Side-chain substitutions in a minibinder designed against a Burkholderiales cytochrome c

The target was a cytochrome c from Burkholderiales, possibly a single domain of the protein.

Target sequence: MKKIATALLVAALLPLPLQAQETAENLVAGMRKAEMTYKELMTLMGKSIGMMQEGVLTHNREMVEQGANFIFTHPAPNHSPWAIMKPEDQAGFKQALVTYDKVLDENTKDILKATRSRDWMAATGALSQLQVSCVSCHAQWKDKAQKWPAPLR

The binder was an 83-residue minibinder. Starting sequence: DDDDEEDLRLFSFLLNMAKYFPDEEIAEIVARNFRKEFLSVVKSSDNPEVREIARKFLIFFKKNHPNIYKKYFGKKVDEFLDD

Predicted starting complex, target first:
């Protein structure tokens, strides 16, 4: 579970600019760290979406919930995610990481809500919105990624 | 408790992903990136459900991805499976 959402409720007790600005560094520091690269993380997130699609079509709550929970609680990669970008693109990509982390949290919460109520029409709609979020970030940033760290040995 | 519930959820997910996507690339990513979690559970968990799902995962890998199993788990966990 990410601790960032809880910290936002306490923001009034801290200097507003620091607490109101979620940085990519703070976001990553609050995540469980994995030994995977960013590319490997994206591969597993894509496979999770595939499992959720099958789950929605077959009314399998467990498959949908497992995939949504993985995306919601995904670990941080073993390197700074922005290291895949040229220096001049890193600041914009860091801001995108913060924005899309919030968007993906909301998308997965909507999927979980629909799935728990067995509302498969709402579930497929929420899953589609998650895919739009993924594609939107990729449309802006995927072609700019040029430095792909090798997996750890 | 809460750590056990998270472990069950994670290992069930990883087993299902490896079953639905039998590609060696996916198996390698899963084994390498969650190796530490599996080794910790195998060596120290006293929850039988957690140990059983971790055992099922390792048996699946030993059978279906033996080179990856040998690379990331191997003899460190073989005694756990042979009991």
């Amino acid at each position: 579970m990410k601790k960032i959402a809880t910290a936002l409720l306490v923001a009034a007790l801290l200097p507003l600019p620091l607490q109101a600005q979620e940085t990519a560094e703070n976001l990553v520091a609050g995540m469980r760290k994995a030994e995977m690269t960013y590319k490997e993380l994206m591969t597993l997130m894509g496979k999770s979406i595939g499992m959720m699609q099958e789950g929605v079509l077959t009314h399998n709550r467990e498959m949908v919930e497992q995939g949504a929970n993985f995306i919601f609680t995904h670990p941080a990669p073993n390197h700074s995610p922005w290291a895949i970008m040229k220096p001049e693109d890193q600041a914009g990509f860091k801001q995108a990481l913060v924005t899309y982390d919030k968007v993906l949290d909301e998308n997965t919460k909507d999927i979980l809500k629909a799935t728990r109520s067995r509302d498969w029409m709402a579930a497929t709609g929420a899953l589609s919105q998650l895919q739009v979020s993924c594609v939107s970030c990729h449309a802006q940033w995927k072609d700019k990624a040029q430095k792909w760290p090798a997996p750890l040995r | 408790d809460d750590d056990d519930e998270e472990d069950l959820r994670l290992f069930s997910f990883l087993l299902n992903m490896a079953k639905y996507f039998p590609d060696e690339e996916i198996a390698e990513i899963v084994a390498r990136n969650f190796r530490k979690e599996f080794l910790s559970v195998v060596k120290s968990s006293d929850n039988p459900e957690v140990r059983e799902i971790a055992r099922k995962f390792l048996i699946f890998f030993k059978k279906n991805h033996p080179n990856i199993y040998k690379k990331y788990f191997g003899k460190k966990v073989d005694e756990f499976l042979d009991d």

The site comprised two helical stretches of the target, E40 to E54 and E62 to F70, and loop residues R32 to M36, P75, L152 and R153. Initially, binder F13, M17, Y20 and F21 lay against the target helices, while the binder's second helix ran from target K47 to the loop around M36. All structures and outcomes here were computed, and none was measured. Each candidate was built on and compared with the template, the best design up to that point. Substitutions always refer to the binder.

Carrying F13K and I29L, the first candidate was predicted to bind less well than the template. No reliable pose emerged. F13, in the first helix, had rested on target S48, M51, Q66 and F70, and I29, in the second, on target E40, T43 and L44. A charged lysine probably suited the largely nonpolar surroundings of F13 poorly, although the leucine may have contributed.

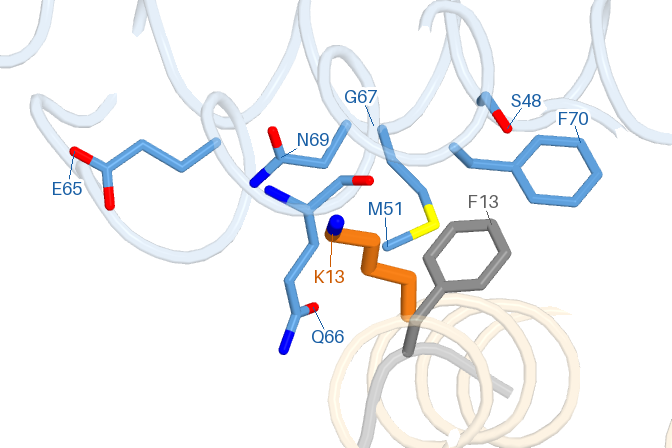
F13K overlaid on the earlier pose near target S48, M51, Q66 and F70, with the old side chain gray, the new one orange and target residues blue. Here and below, any dashes link polar atoms that lie close in one sampled model; the text goes by what most predictions agree on, which may be fewer bonds.

Against the template, the F13Y and N16F candidate tied on predicted affinity. Y13 kept a ring against target Q66 and F70 and hydrogen-bonded to S48. One helical turn away, F16 traded the asparagine's hydrogen bond to target Q66 for packing on M51, E62, M63 and Q66. Binder M17 and I29 lost touch with target K47 and T43, respectively, so gains and losses may have cancelled.

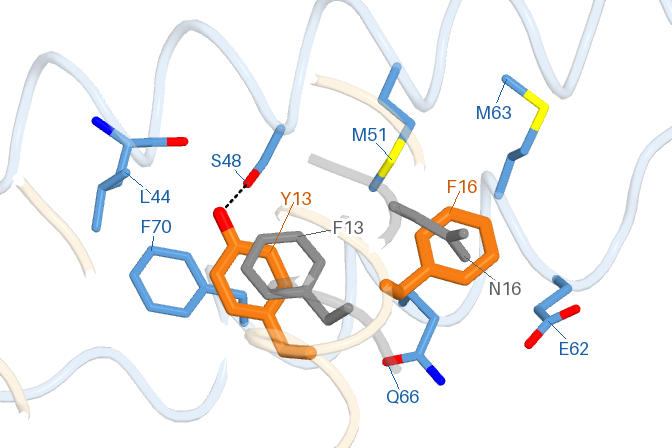
F13Y and N16F with target S48, M51, E62, M63, Q66 and F70.

S12A with D23P was a large regression in computed binding. The complex could not be modelled with confidence. S12 and D23 had only grazed target Q66 and K47, respectively, so lost contacts offered little explanation. Proline may have distorted the loop between the binder's first two helices, but it was not tested alone.

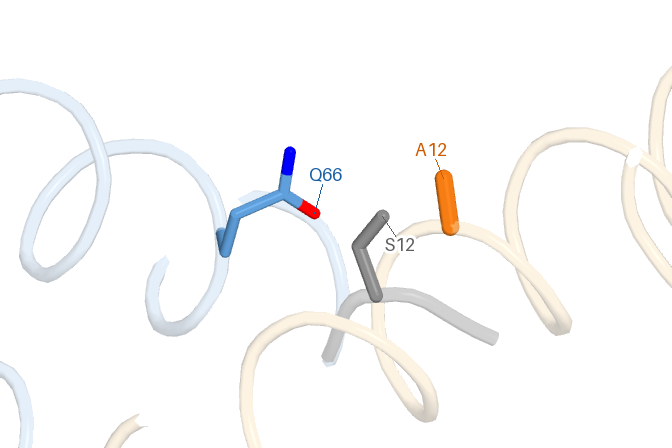
S12A beside target Q66.

F13S with I29Y was judged unfavorable for predicted binding. Neither new residue could be placed reliably. Serine was presumably too small to replace the ring between target M51 and F70, while tyrosine may have crowded target T43 and L44. The two effects could not be separated.

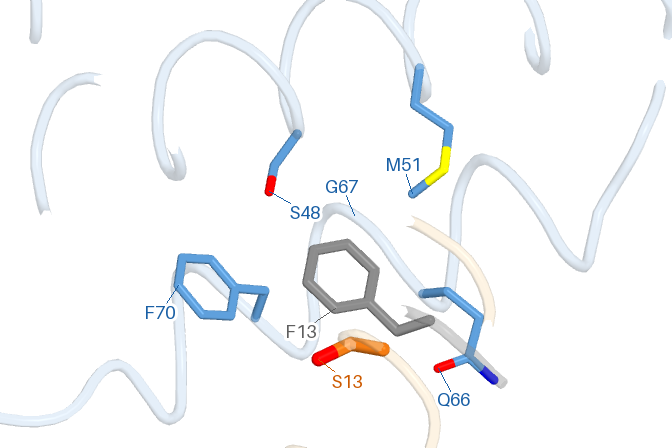
F13S with target S48, M51, Q66, G67 and F70.

Carrying F21Y and I26F, the binder improved in predicted binding. In the binder's loop, Y21 stayed against target K47 and added a hydrogen bond to its backbone. F26, in the second helix, reached target L44 as well as K47, whose long aliphatic stem can support a ring. Binder F13 and F34 also gained contact with L44, while I29 withdrew from E40, T43 and L44. Fuller burial of the leucine was a plausible cause, though neither substitution could be credited alone. This candidate became the template.

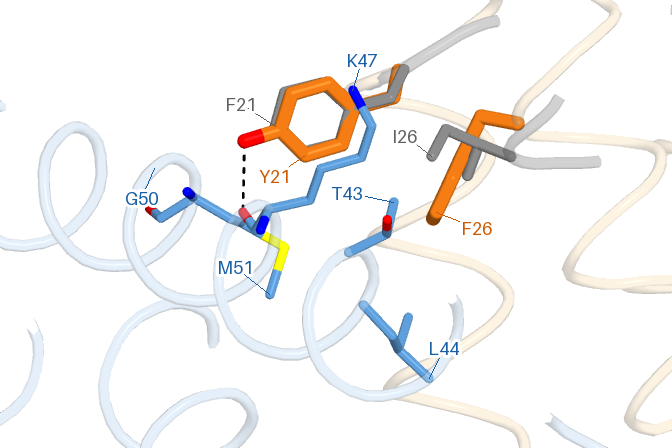
F21Y and I26F with target T43, L44, K47, G50 and M51.

Against the new template, F13M lost on modelled affinity. Phenylalanine had touched target L44, S48, M51, Q66, G67 and F70, whereas methionine held only Q66 and F70. Binder M17 also left target S48. A flexible nonpolar chain apparently filled this space less well than a flat ring.

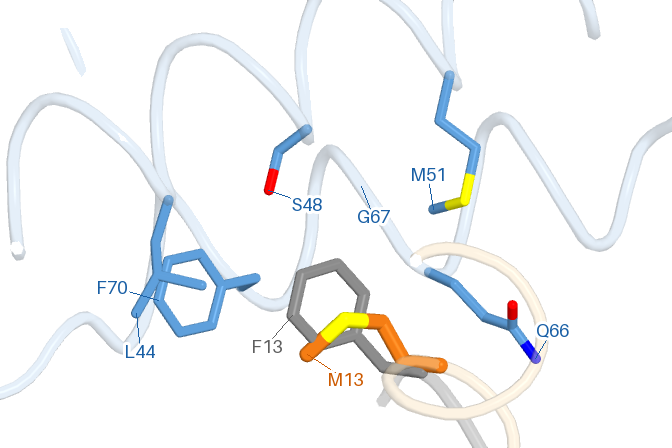
F13M with target L44, S48, M51, Q66, G67 and F70.

Y21L with R32F was a step back in predicted binding. L21 still touched target K47 but could not hydrogen-bond to its backbone. In the second helix, F32 exchanged a salt bridge with target E40 for packing on L152 and R153. New polar contacts, from binder Y20 to the target G50 backbone and from binder R35 to target E35, evidently did not compensate.

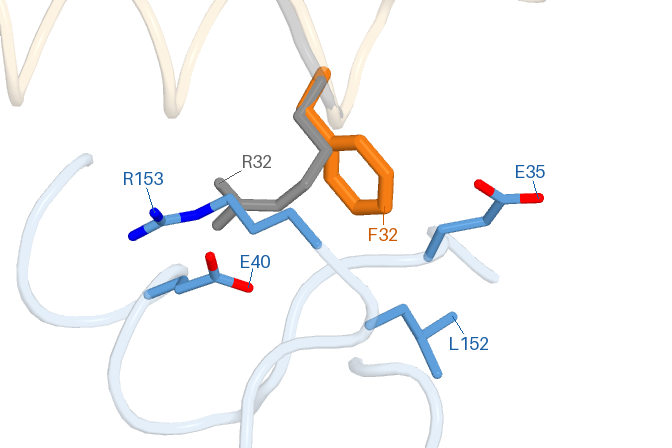
R32F with target E35, E40, L152 and R153.

F13W was assessed as detrimental to predicted binding. Tryptophan retained most of the phenylalanine's partners but missed target L44, while binder I29 regained target E40. These modest changes did not fully explain the result, though the larger ring may have seated less well between the target helices.

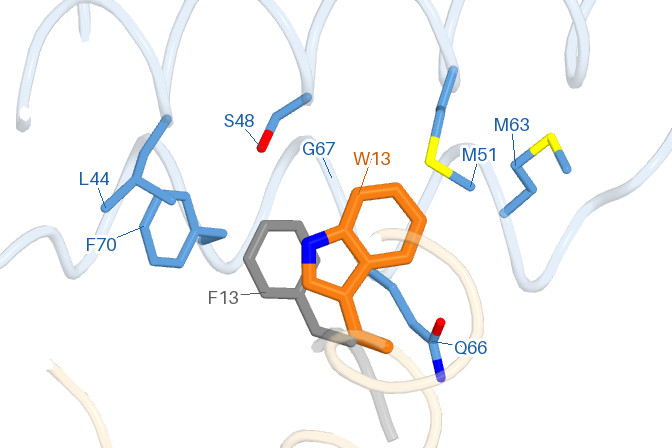
F13W with target L44, S48, M51, Q66, G67 and F70.

Carrying Y21L alone, the binder was severely impaired in predicted binding. No dependable pose remained once the tyrosine's ring and hydrogen bond at target K47 were removed. The milder loss in the earlier pairing suggested that R32F had partly offset the leucine.

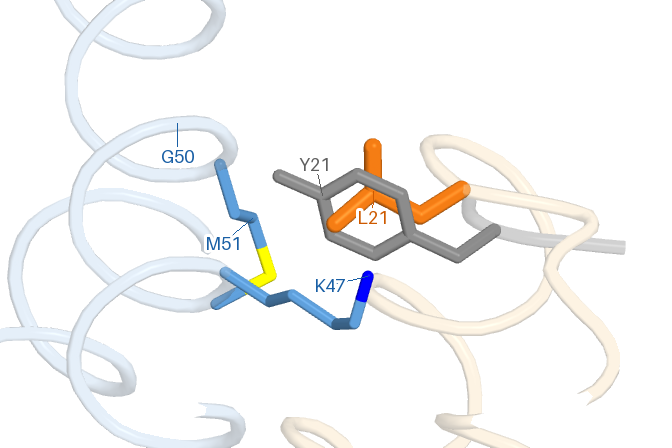
Y21L with target K47, G50 and M51.

Against the template, F13L with F26E lost heavily on computed affinity. The binding arrangement became uncertain. Both rings that had touched target L44 were gone, and a carboxylate beside that leucine was probably costly despite the nearby positive charge of K47. Each substitution's share was unknown.

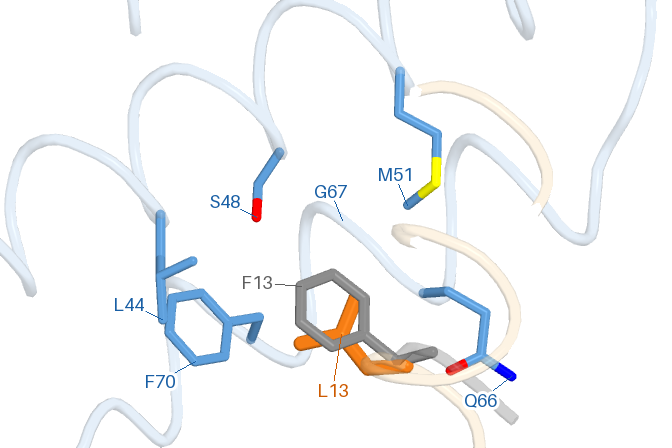
F13L with target L44, S48, M51, Q66, G67 and F70.

N16A brought essentially no change in predicted binding. Alanine gave up the hydrogen bond to target Q66 and packed against M51 and Q66, while the backbone of binder F13 formed its own bond to Q66. Binder N33 lost its bond to the target M36 backbone. The N16 amide thus appeared dispensable.

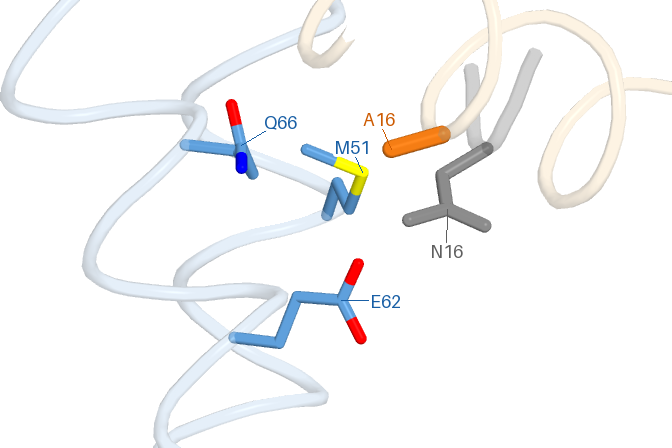
N16A with target M51, E62 and Q66.

N33S was judged strongly beneficial for predicted binding. Serine, in the second helix, stayed against target M36 but lacked the asparagine's hydrogen bond to that residue's backbone, and binder I29 regained target E40. The contacts did not account for so large a gain; perhaps the shorter side chain let the helix settle more comfortably against the target loop. N33S was carried into the template.

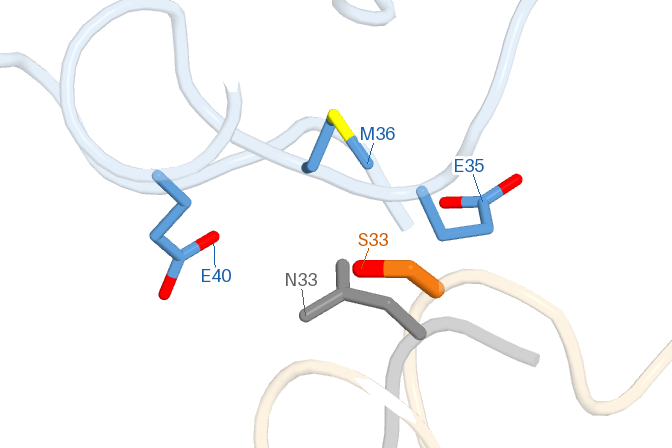
N33S with target E35, M36 and E40.

Carrying M17A and Y21F, the binder was about unchanged in predicted binding. M17, in the first helix, had covered target K47, S48 and M51, whereas alanine only brushed M51. F21 lost the hydrogen bonds to the target K47 and M51 backbone but lay on K47, G50 and M51. Together with the leucine results, this suggested that the ring at position 21 mattered more than its hydroxyl.

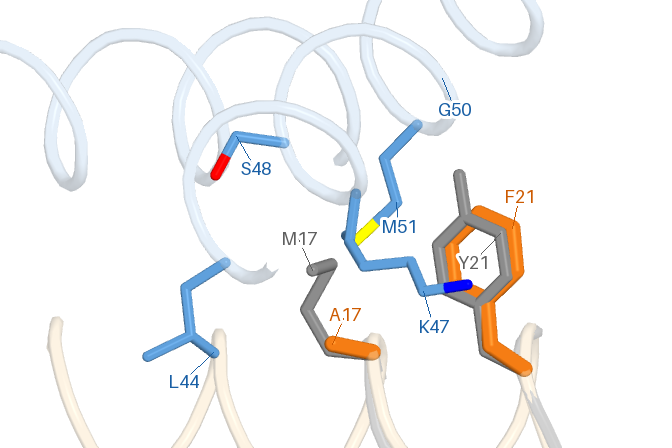
M17A and Y21F with target K47, S48, G50 and M51.

Against the template, S12K tied on predicted affinity. Like serine, the lysine made only marginal contact with target Q66, consistent with a position at the interface rim where added charge found no partner.

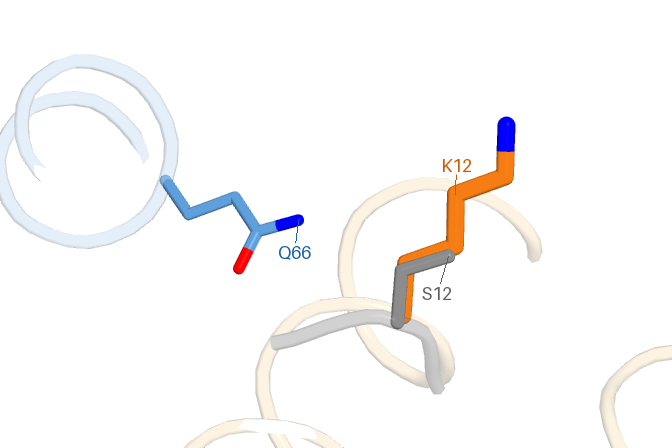
S12K beside target Q66.

N16M with R32Y was an improvement in computed binding. M16 replaced the hydrogen bond to target Q66 with packing on M51, E62, M63 and Q66, a suitable setting for a flexible nonpolar chain. Y32 gave up the salt bridge to target E40 and lay against E35, L152 and R153. Binder E28 also reached R153, while binder S33 bonded to the target E35 backbone and the F13 backbone to target Q66. Broader packing at both ends of the site may have helped, but the substitutions were not separated. Both entered the template.

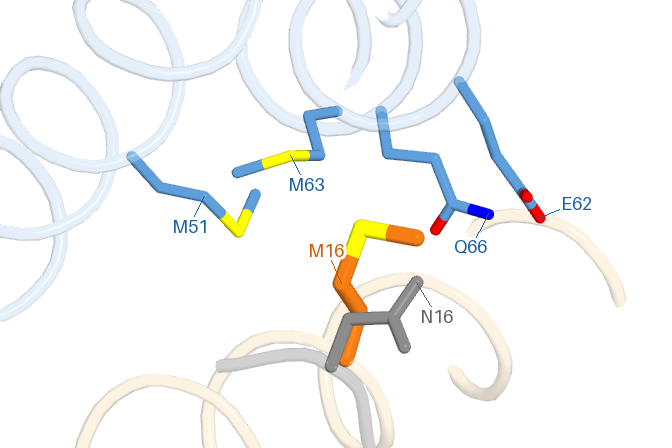
N16M with target M51, E62, M63 and Q66.

L10Y with M16K was assessed as harmful to predicted binding. Y10, in the first helix, kept the leucine's contacts with target R32 and F70 and added P75 and a hydrogen bond to the T73 backbone. K16, however, no longer reached target E62 or M63, and binder F13 lost both target L44 and its backbone bond to Q66. Either substitution could have disturbed the seating of this helix.

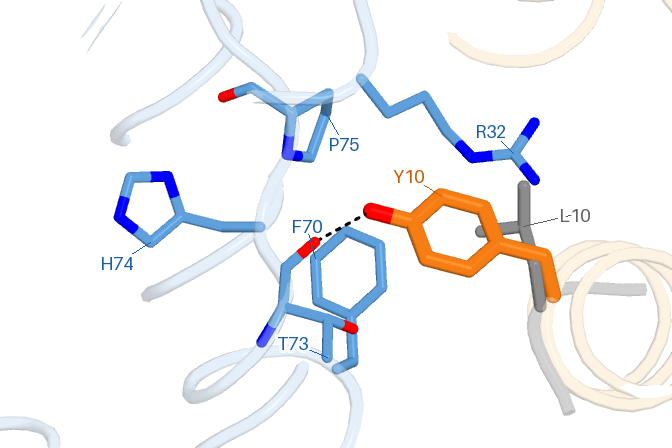
L10Y with target R32, F70, T73 and P75.

Carrying R35M, the binder was essentially unchanged in predicted binding. In the template, this second-helix arginine scarcely reached target E35, and methionine found no stable partner. The bond from binder S33 to the E35 backbone disappeared without evident cost.

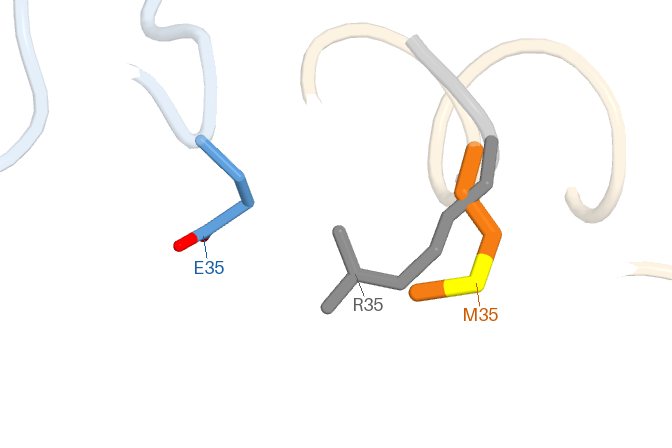
R35M near target E35.

The best design overall carried N16M, F21Y, I26F, R32Y and N33S. It was predicted to bind far better than the starting design, with a confidently modelled interface.

Final sequence: DDDDEEDLRLFSFLLMMAKYYPDEEFAEIVAYSFRKEFLSVVKSSDNPEVREIARKFLIFFKKNHPNIYKKYFGKKVDEFLDD

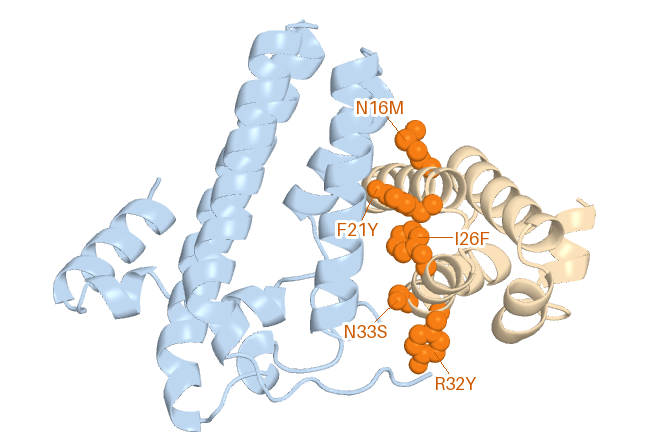
The final complex, with the target pale blue, the binder pale orange and side chains that differ from the start as orange spheres.

Overall, the predictions favored an aromatic core on the target's helices. Binder position 13, among target L44, S48, M51, Q66 and F70, was best served by phenylalanine, with tyrosine tolerated in one pairing. Position 21 called for a ring against target K47, and phenylalanine at 26 accompanied better coverage of L44. Serine at 33, beside target M36, gave the clearest single predicted gain. Methionine at 16, against target M51 and M63, and tyrosine at 32, against target L152 and R153, were favored as a pair. Binder E6, D7 and K36 supplied peripheral salt bridges to target R32 and E35, while positions 12 and 35 tolerated the single substitutions tried. The predictions argued against methionine or tryptophan at 13 and leucine at 21. On the weaker evidence of paired substitutions, they also disfavored lysine, serine or leucine at 13, lysine at 16, glutamate at 26 and proline at 23.